# Refining a minibinder along a strand of a Sinorhizobium amidohydrolase

A phenylalanine, set between two valines on a short strand, marks this site on an amidohydrolase family protein from Sinorhizobium. Beside the strand lie a helix and several loops. All structures and binding outcomes here were computed, and none was measured.

The target sequence: MVRATIESLFGMEGNVPLTAVREANDWLATLSREHPTLTGFAVVDAFAGEEAAREAEWAIVDLGLTGLVIDSSRDGKLIADPSARPTLDVAARHKVPVFVHPVAHPNAEVLNGTGNLGNSLGVV

The starting design, a 63-residue minibinder: SRKLYYFLFPSDSPLLDDWFVLIVDEKGNKISEIMTIKEARKKFPDYLKENFGDYGPYFKLKN

The two are predicted to dock like this:
């Protein structure tokens, strides 16, 4: 699996630019096409309500990504929060798995580029 | 702390507790069997609460 997370791209807090999320999903789709043995999952800010759901659906339908990656929390919200329901509904409609990346916070040195567990991208 | 990841697999039920979950480690090794979220609440109660929040067993998705 190739993936990115909102935490790895934008950190734990702050603005999540939709255009940057779309660029990441375009890149994941390209990488998956170039490497047919890899499965690409779309990155989504699950807590952005209907806008997140539209991005998720576009990434599945138009880019052909086969799953979603979400963080377990953002800004104090957890997956059961109503803001995440539209994205979970997209996963249900399209019958795709959701990979949930736990929001773990190592110390600042690990986050600043020596970390192996906090890296922004992973291949499984 | 060991970081655990999980996959959610939608089911035909509108209830989140009827979805399936698989818990894996950072290398992708299975920590659990595939089970319903309802069953996972019994086996991994602190982990599910920490990642899903406090919600009733009737948390309903629209589908």
């Amino acid at each position: 699996m190739v993936r990115a997370t909102i935490e790895s791209l934008f950190g734990m807090e702050g603005n999540v630019p939709l255009t940057a999320v779309r660029e990441a999903n375009d890149w994941l789709a390209t990488l998956s096409r170039e490497h047919p043995t890899l499965t690409g999952f779309a990155v989504v800010d699950a807590f952005a309500g209907e806008e997140a759901a539209r991005e998720a659906e576009w990434a599945i339908v138009d880019l052909g990504l086969t799953g979603l990656v979400i963080d377990s929390s953002r800004d104090g919200k957890l997956i059961a929060d109503p803001s995440a329901r539209p994205t979970l509904d997209v996963a249900a409609r399209h019958k795709v798995p959701v990979f949930v990346h736990p929001v773990a916070h190592p110390n600042a040195e690990v986050l600043n580029g020596t970390g192996n567990l906090g890296n922004s991208l992973g291949v499984v | 702390s060991r970081k655990l990841y999980y996959f959610l697999f939608p089911s035909d039920s509108p209830l989140l507790d009827d979805w399936f979950v698989l818990i894996v480690d950072e290398k992708g090794n299975k920590i659990s069997e595939i089970m319903t979220i309802k069953e996972a609440r019994k086996k991994f109660p602190d982990y599910l609460k920490e990642n899903f929040g406090d919600y009733g067993p009737y948390f309903k998705l629209k589908n």

In the starting model, the binder's first strand ran along the target strand containing that phenylalanine, Phe99, and made backbone hydrogen bonds to the target's Val98 and Val100. Binder loops reached the target helix around Leu88 and Ala92, while the binder's second helix met the target's Ser72 and Ala80. Each round made one or two substitutions in the best binder so far, called the incumbent, and compared the variant with it.

## The second helix and its neighbours at the interface

Round 1 combined Trp19Asp and Asn51Trp, and the prediction placed the variant far below the incumbent. The binder's Trp19 had rested against the target's Leu88 and Ala92, and its Asn51 had hydrogen-bonded to the target's Ser72. The variant could not be positioned with confidence. A charge facing nonpolar side chains and a bulky ring replacing a small amide were both plausible liabilities, but their effects could not be separated.

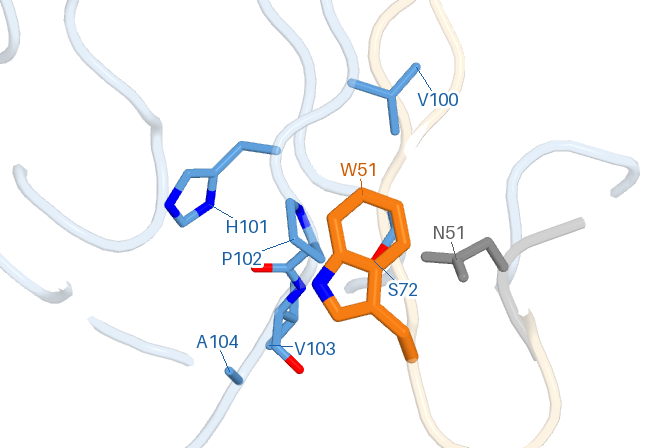
Asn51Trp, overlaid on the earlier pose near the target's Ser72, Val100 and Pro102, with the old side chain gray, the new one orange and target residues blue. The close-ups each come from a single predicted structure, whose polar contacts are dashed; the discussion ignores those that don't recur across predictions.

Here is what Leu8Ile did in round 2: it lowered predicted affinity. Like leucine, isoleucine hydrogen-bonded through its backbone to the target's Val98 and touched Val100. Farther away, the binder's Lys62 lost its backbone hydrogen bond to the target's Asp89. Isoleucine branches closer to the backbone and may have fitted differently, though the local contacts did not explain the decline.

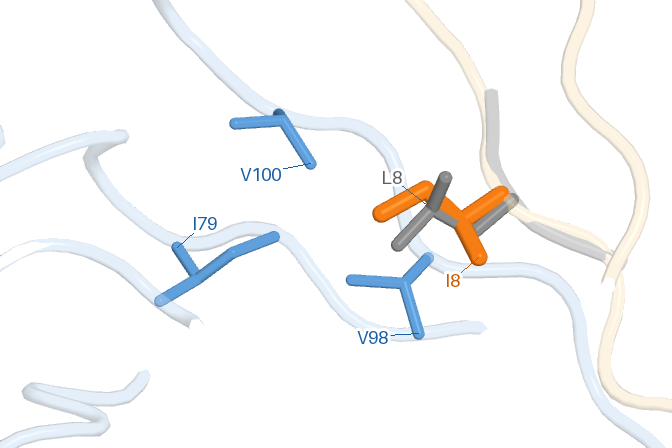
Leu8Ile beside the target's Ile79, Val98 and Val100.

Assessed in round 3, Phe52Ala was predicted to underperform the incumbent. The binder's Phe52 had made a backbone hydrogen bond with the target's Ala80, whereas alanine kept no stable contact and the binder adopted a different pose. Alanine offers the same backbone groups, so the ring had probably helped hold this part of the helix in place.

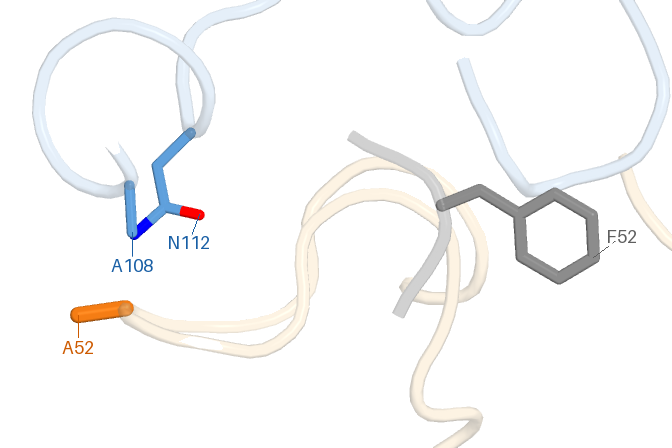
Phe52Ala near the target's Ala108 and Asn112, with the old binder overlaid on the new pose.

The Gly53Leu variant of round 4 was a worse binder than the incumbent in the model. The glycine, in a loop just past the second helix, had only grazed the target's Leu78, and no reliable pose emerged with leucine. Glycine permits turns that other residues make with difficulty, so leucine may have strained the loop or simply lacked room.

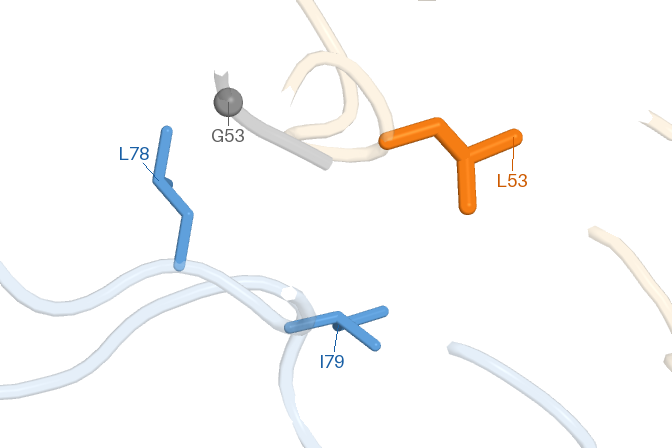
Gly53Leu, overlaid on the earlier pose beside the target's Leu78 and Ile79.

## Where the binder's strand meets the target helix

Round 5 introduced Pro10Leu, which the calculation ranked below the incumbent. The binder's Pro10, just beyond its first strand, had nestled against the target's Ala91, Ala92 and Val96. With leucine, the binding geometry became uncertain. Leucine is also nonpolar, which suggested that this patch called for proline's compact shape or its constraint on the backbone.

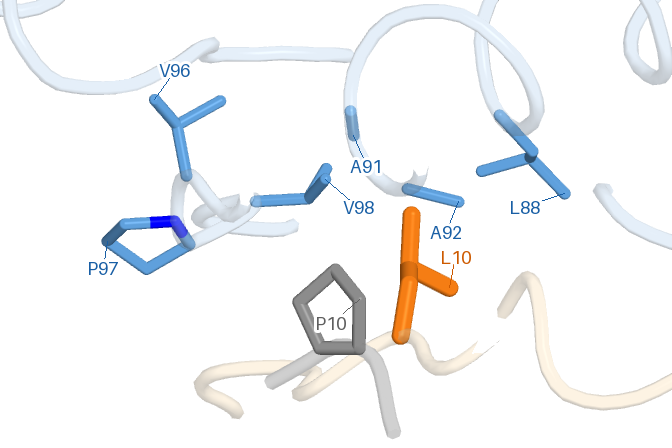
Pro10Leu, overlaid on the earlier pose among the target's Ala91, Ala92 and Val96.

In round 6, Pro10Val sharply reduced predicted affinity. Again, no trustworthy pose replaced the one in which proline met the target's two alanines and Val96. Valine is close to proline in size, so excess bulk was unlikely to be the whole explanation. The ring that ties proline's side chain to its backbone probably mattered.

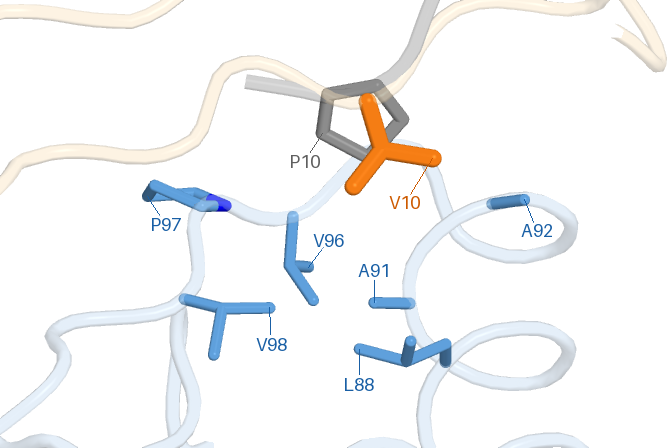
Pro10Val, overlaid on the earlier pose near the target's Leu88, Ala91, Ala92 and Val96.

Round 7 assessed Leu8Phe with Pro10Ala, and the modelled binder fell far short of the incumbent. Leucine's contacts with the target's Val98 and Val100 were put at risk together with proline's fit against the helix, and the resulting arrangement was unresolved. The alanine result agreed with a need for proline, although the larger residue at position 8 could also have contributed.

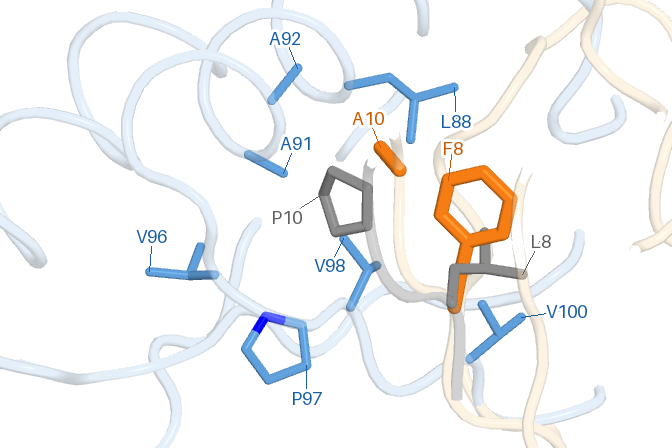
Leu8Phe and Pro10Ala, overlaid on the earlier pose near the target's Ala92, Val96, Val98 and Val100.

The Phe9Arg variant of round 8 was predicted to be a much worse binder. The binder's Phe9 had lain against the target's Pro97, and the arginine variant found no convincing placement. Aromatic faces pair well with proline rings, and a flexible, charged side chain was probably a poor replacement.

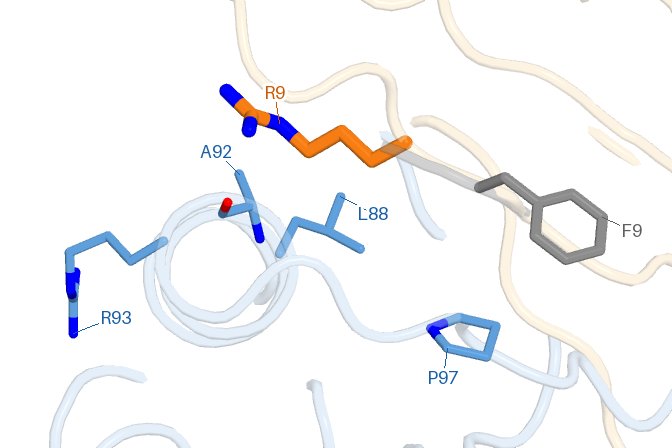
Phe9Arg, overlaid on the earlier pose near the target's Ala92, Arg93 and Pro97.

## Aromatic positions along the paired strands

Round 9 paired Tyr5Phe with Phe52Tyr, and the prediction put them about level with the incumbent, which stayed in place. The binder's Phe5 retained tyrosine's contacts with the target's Phe99, His101 and Pro102, suggesting that the ring did most of that work. In a shifted pose, the binder's Tyr52 touched the target's Ser72 and Pro102 instead of hydrogen-bonding to Ala80.

Elsewhere, the binder's Phe59 gained the target's Ile79, while its Asn51 and Tyr55 let go of the target's Ser72 and Ala80, respectively. These gains and losses may have roughly cancelled.

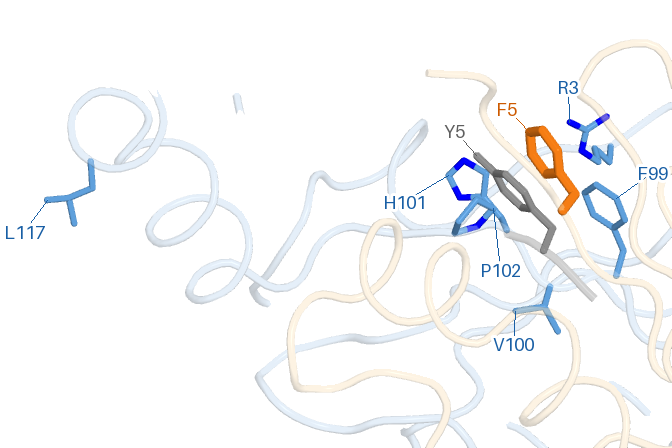
Tyr5Phe beside the target's Phe99, His101 and Pro102.

Together, Tyr6Phe and Pro10Ala greatly weakened predicted binding in round 10. The binder's Tyr6 had touched the target's Ile79 and Val100 and hydrogen-bonded to the Val100 backbone. The variant's position was too uncertain to show what survived. Since other replacements of Pro10 had been harmful alone, this round revealed little about the tyrosine hydroxyl.

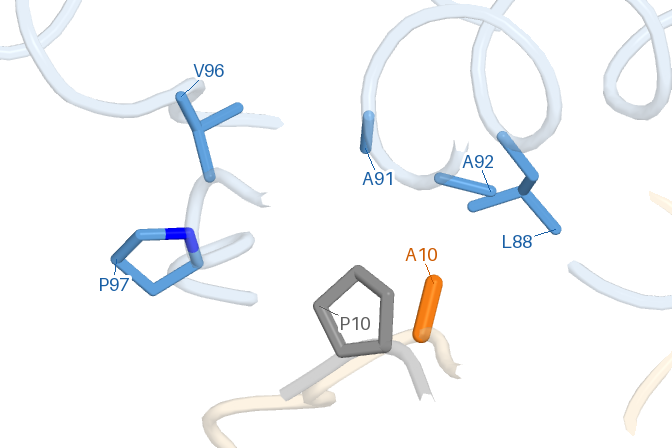
Pro10Ala, overlaid on the earlier pose near the target's Ala91, Ala92 and Val96.

With Tyr5Trp and Glu26Arg, assessed in round 11, the binder was expected to underperform the incumbent by a wide margin. Its Tyr5 had fitted against the target's Phe99, His101 and Pro102, while its Glu26 had no lasting target contact. The model settled on no dependable complex. Tryptophan may have been too large, but the charge reversal could equally have disturbed the binder.

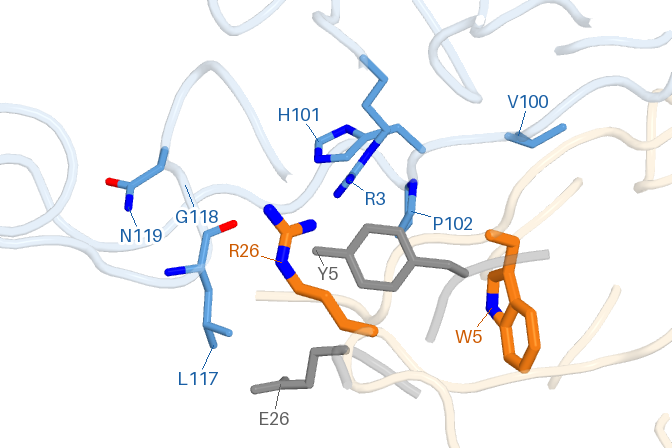
Tyr5Trp and Glu26Arg, overlaid on the earlier pose with the target's Arg3, His101, Pro102 and Leu117.

Round 12's variant, carrying Leu8Phe and Leu61Gln, was a far worse binder by prediction. The two leucines had met the target's Val100 and Leu88, respectively, and without them the binder could not be placed reliably. Crowding at the strand or a polar amide against the target helix could each have been responsible. Phenylalanine at position 8 had now appeared in two poor variants, but never alone.

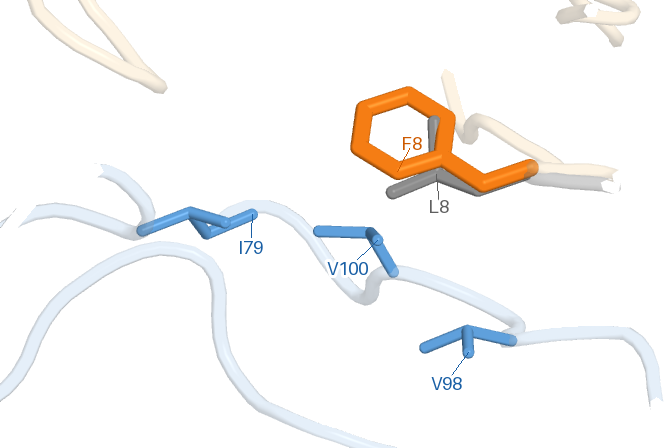
Leu8Phe, overlaid on the earlier pose beside the target's Ile79, Val98 and Val100.

Round 13 brought Phe7Tyr and Tyr47Phe, and the calculation placed the pair above the incumbent, so both were carried forward. The binder's Tyr7 kept phenylalanine's contacts with the target's Phe41 and Phe99 but, in this model, not Met1. Position 47, on the binder's second helix, had no persistent target contact before or after.

The pose shifted, and the binder's Pro10 exchanged the target's Val96 for Leu88 and Val98. The binder's Leu8 also left the target's Val100, and its Trp19 left the target's Ala92. The binder may have seated better overall, but the contacts offered no clear cause, and neither substitution could take sole credit.

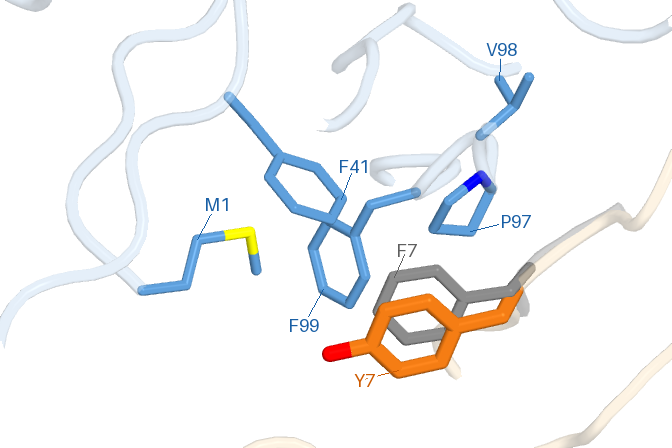
Phe7Tyr near the target's Met1, Phe41 and Phe99, with the old binder overlaid on the new pose.

## The first strand, its flanking loops and the second helix

In round 14, Pro10Gln cut predicted affinity steeply. In the new incumbent, the proline had sat among the target's Leu88, Ala91, Ala92 and Val98, and glutamine left the pose in doubt. A polar amide was an unlikely match for that surface, but nonpolar replacements had also fared poorly, so loss of the proline ring remained the likeliest shared cause.

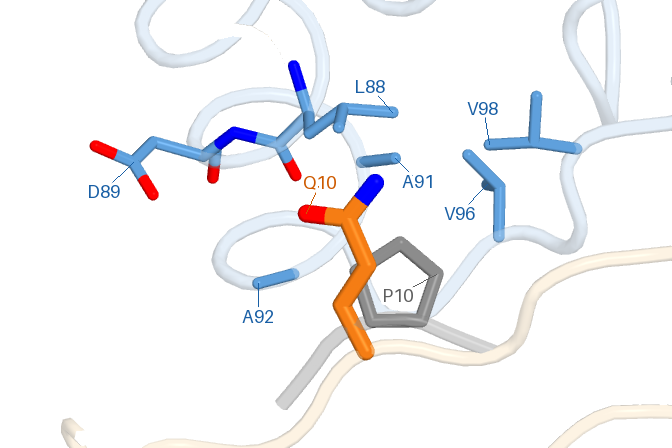
Pro10Gln, overlaid on the earlier pose among the target's Leu88, Ala91, Ala92 and Val98.

Assessed in round 15, Phe52Leu underperformed the incumbent in the model. The binder's Phe52 had by then been leaning on the target's Ile79, and leucine kept that contact while adding a backbone hydrogen bond to Ala80. However, the binder's Lys3 lost the target's Pro102, and its Tyr6 lost the target's Ile79. As with alanine, removing the aromatic ring seemed to unsettle the interface, here despite the added hydrogen bond.

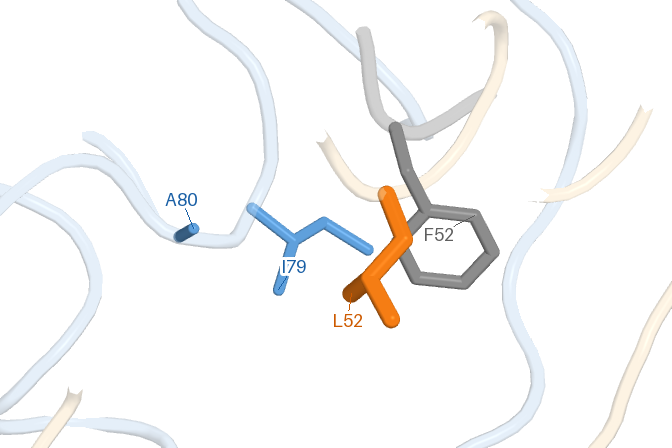
Phe52Leu beside the target's Ile79 and Ala80.

The Tyr6Met variant of round 16 was predicted to be a better binder and became the incumbent. Methionine preserved both the backbone hydrogen bond and the packing with the target's Val100, gave up Ile79, and came with a shift in pose. Its slimmer, flexible side chain may have let the strands settle together more comfortably, since the gain came without a new contact.

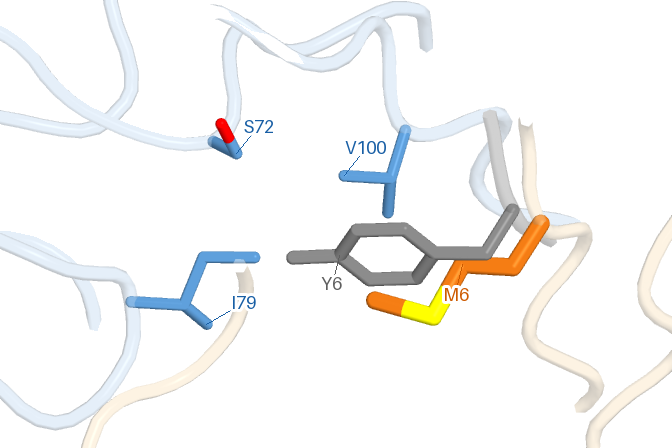
Tyr6Met near the target's Ser72, Ile79 and Val100.

Round 17 tried Phe47Lys, which the prediction placed below the incumbent. The phenylalanine had made no consistent contact with the target, and lysine merely brushed the target's Pro102. That small difference did not explain the result. An aromatic residue at position 47 may have supported the binder's own fold.

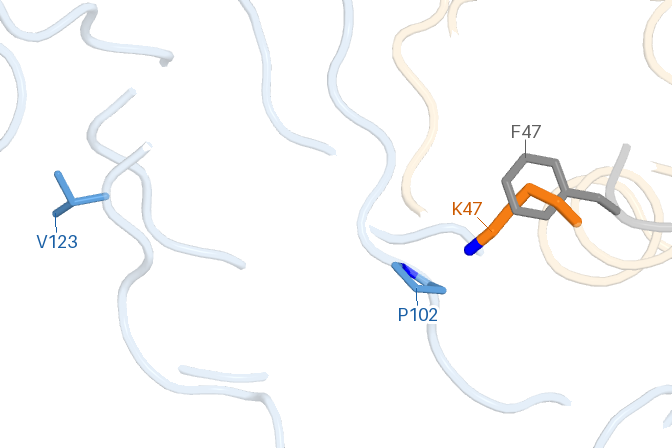
Phe47Lys near the target's Pro102 and Val123.

Lys3Ile raised predicted affinity in round 18 and was kept. Both side chains, in the loop leading into the binder's first strand, touched the target's Pro102, but isoleucine offered a compact, uncharged surface that probably suited the proline ring better. Across the interface, the binder's Asn51 gained a backbone hydrogen bond with the target's Ile79.

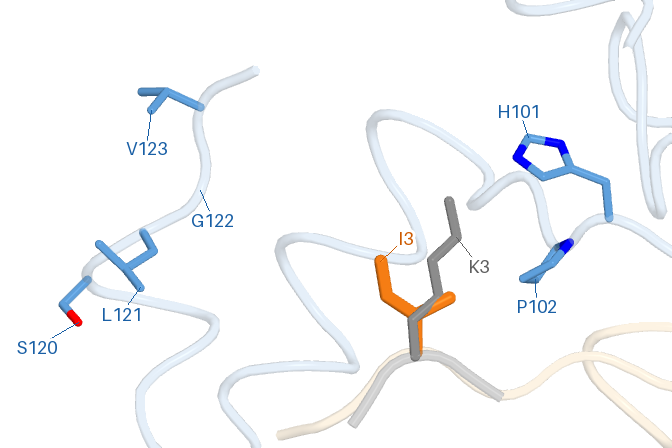
Lys3Ile beside the target's His101, Pro102 and Val123.

Round 19 assessed Tyr7Arg, and the binder was predicted to trail the incumbent badly. Its Tyr7 had been resting against the target's Met1 and Phe99, and arginine yielded no credible pose. Both phenylalanine and tyrosine had fitted here, suggesting that this nonpolar surface preferred a ring to a charge.

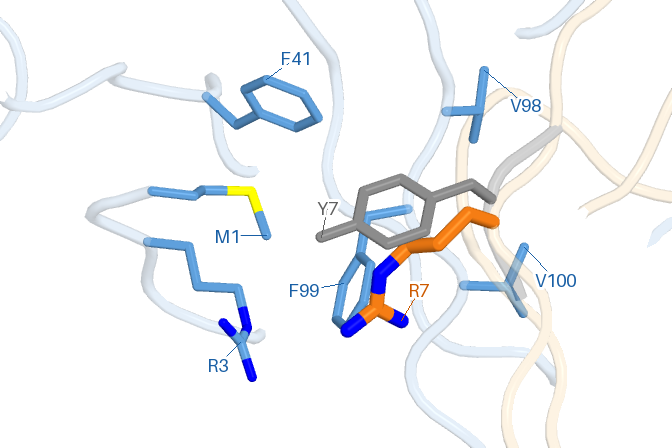
Tyr7Arg, overlaid on the earlier pose near the target's Met1, Phe41 and Phe99.

## The whole interface

The best design overall came from round 18 and carried Lys3Ile, Tyr6Met, Phe7Tyr and Tyr47Phe. It was predicted to bind far better than the starting design, with a confidently modelled interface. That model also showed a salt bridge from the binder's Asp12 to the target's Lys95, and the binder's Leu16 against the target's Leu88.

The final sequence: SRILYMYLFPSDSPLLDDWFVLIVDEKGNKISEIMTIKEARKKFPDFLKENFGDYGPYFKLKN

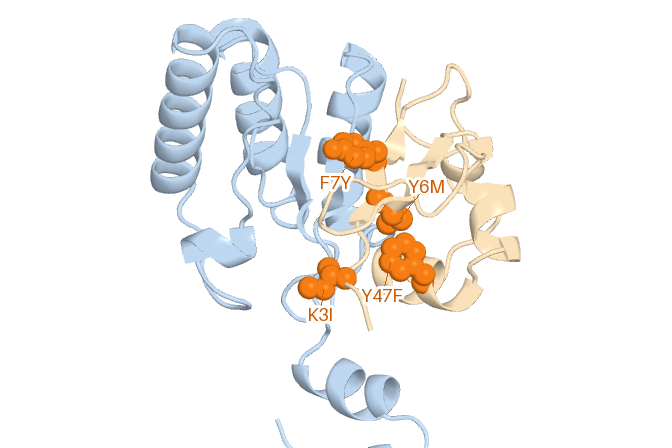
The whole final complex, with the target pale blue, the binder pale orange and side chains that differ from the start shown as orange spheres.

For this target, the predictions favored a binder strand paired through positions 6 and 8 with the target's Val100 and Val98. Methionine did better than tyrosine at position 6, and leucine better than isoleucine at 8. The strand's other positions suited aromatic rings: tyrosine or phenylalanine at 5 and 7, against the target's Phe99 and its neighbours, and phenylalanine at 9, against the target's Pro97. At the strand's ends, the models preferred isoleucine at 3, facing the target's Pro102, and above all proline at 10, facing the target's Ala91 and Ala92.

Beyond the strand, the predictions favored aromatic residues at binder positions 47 and 52 and glycine at 53. Keeping the binder's Trp19, Asn51 and Leu61 looked prudent, though each was changed only in a pair. The changes to avoid, by these predictions, were replacing Pro10, putting arginine at 7 or 9, removing the ring at 47 or 52, and adding bulk at 53.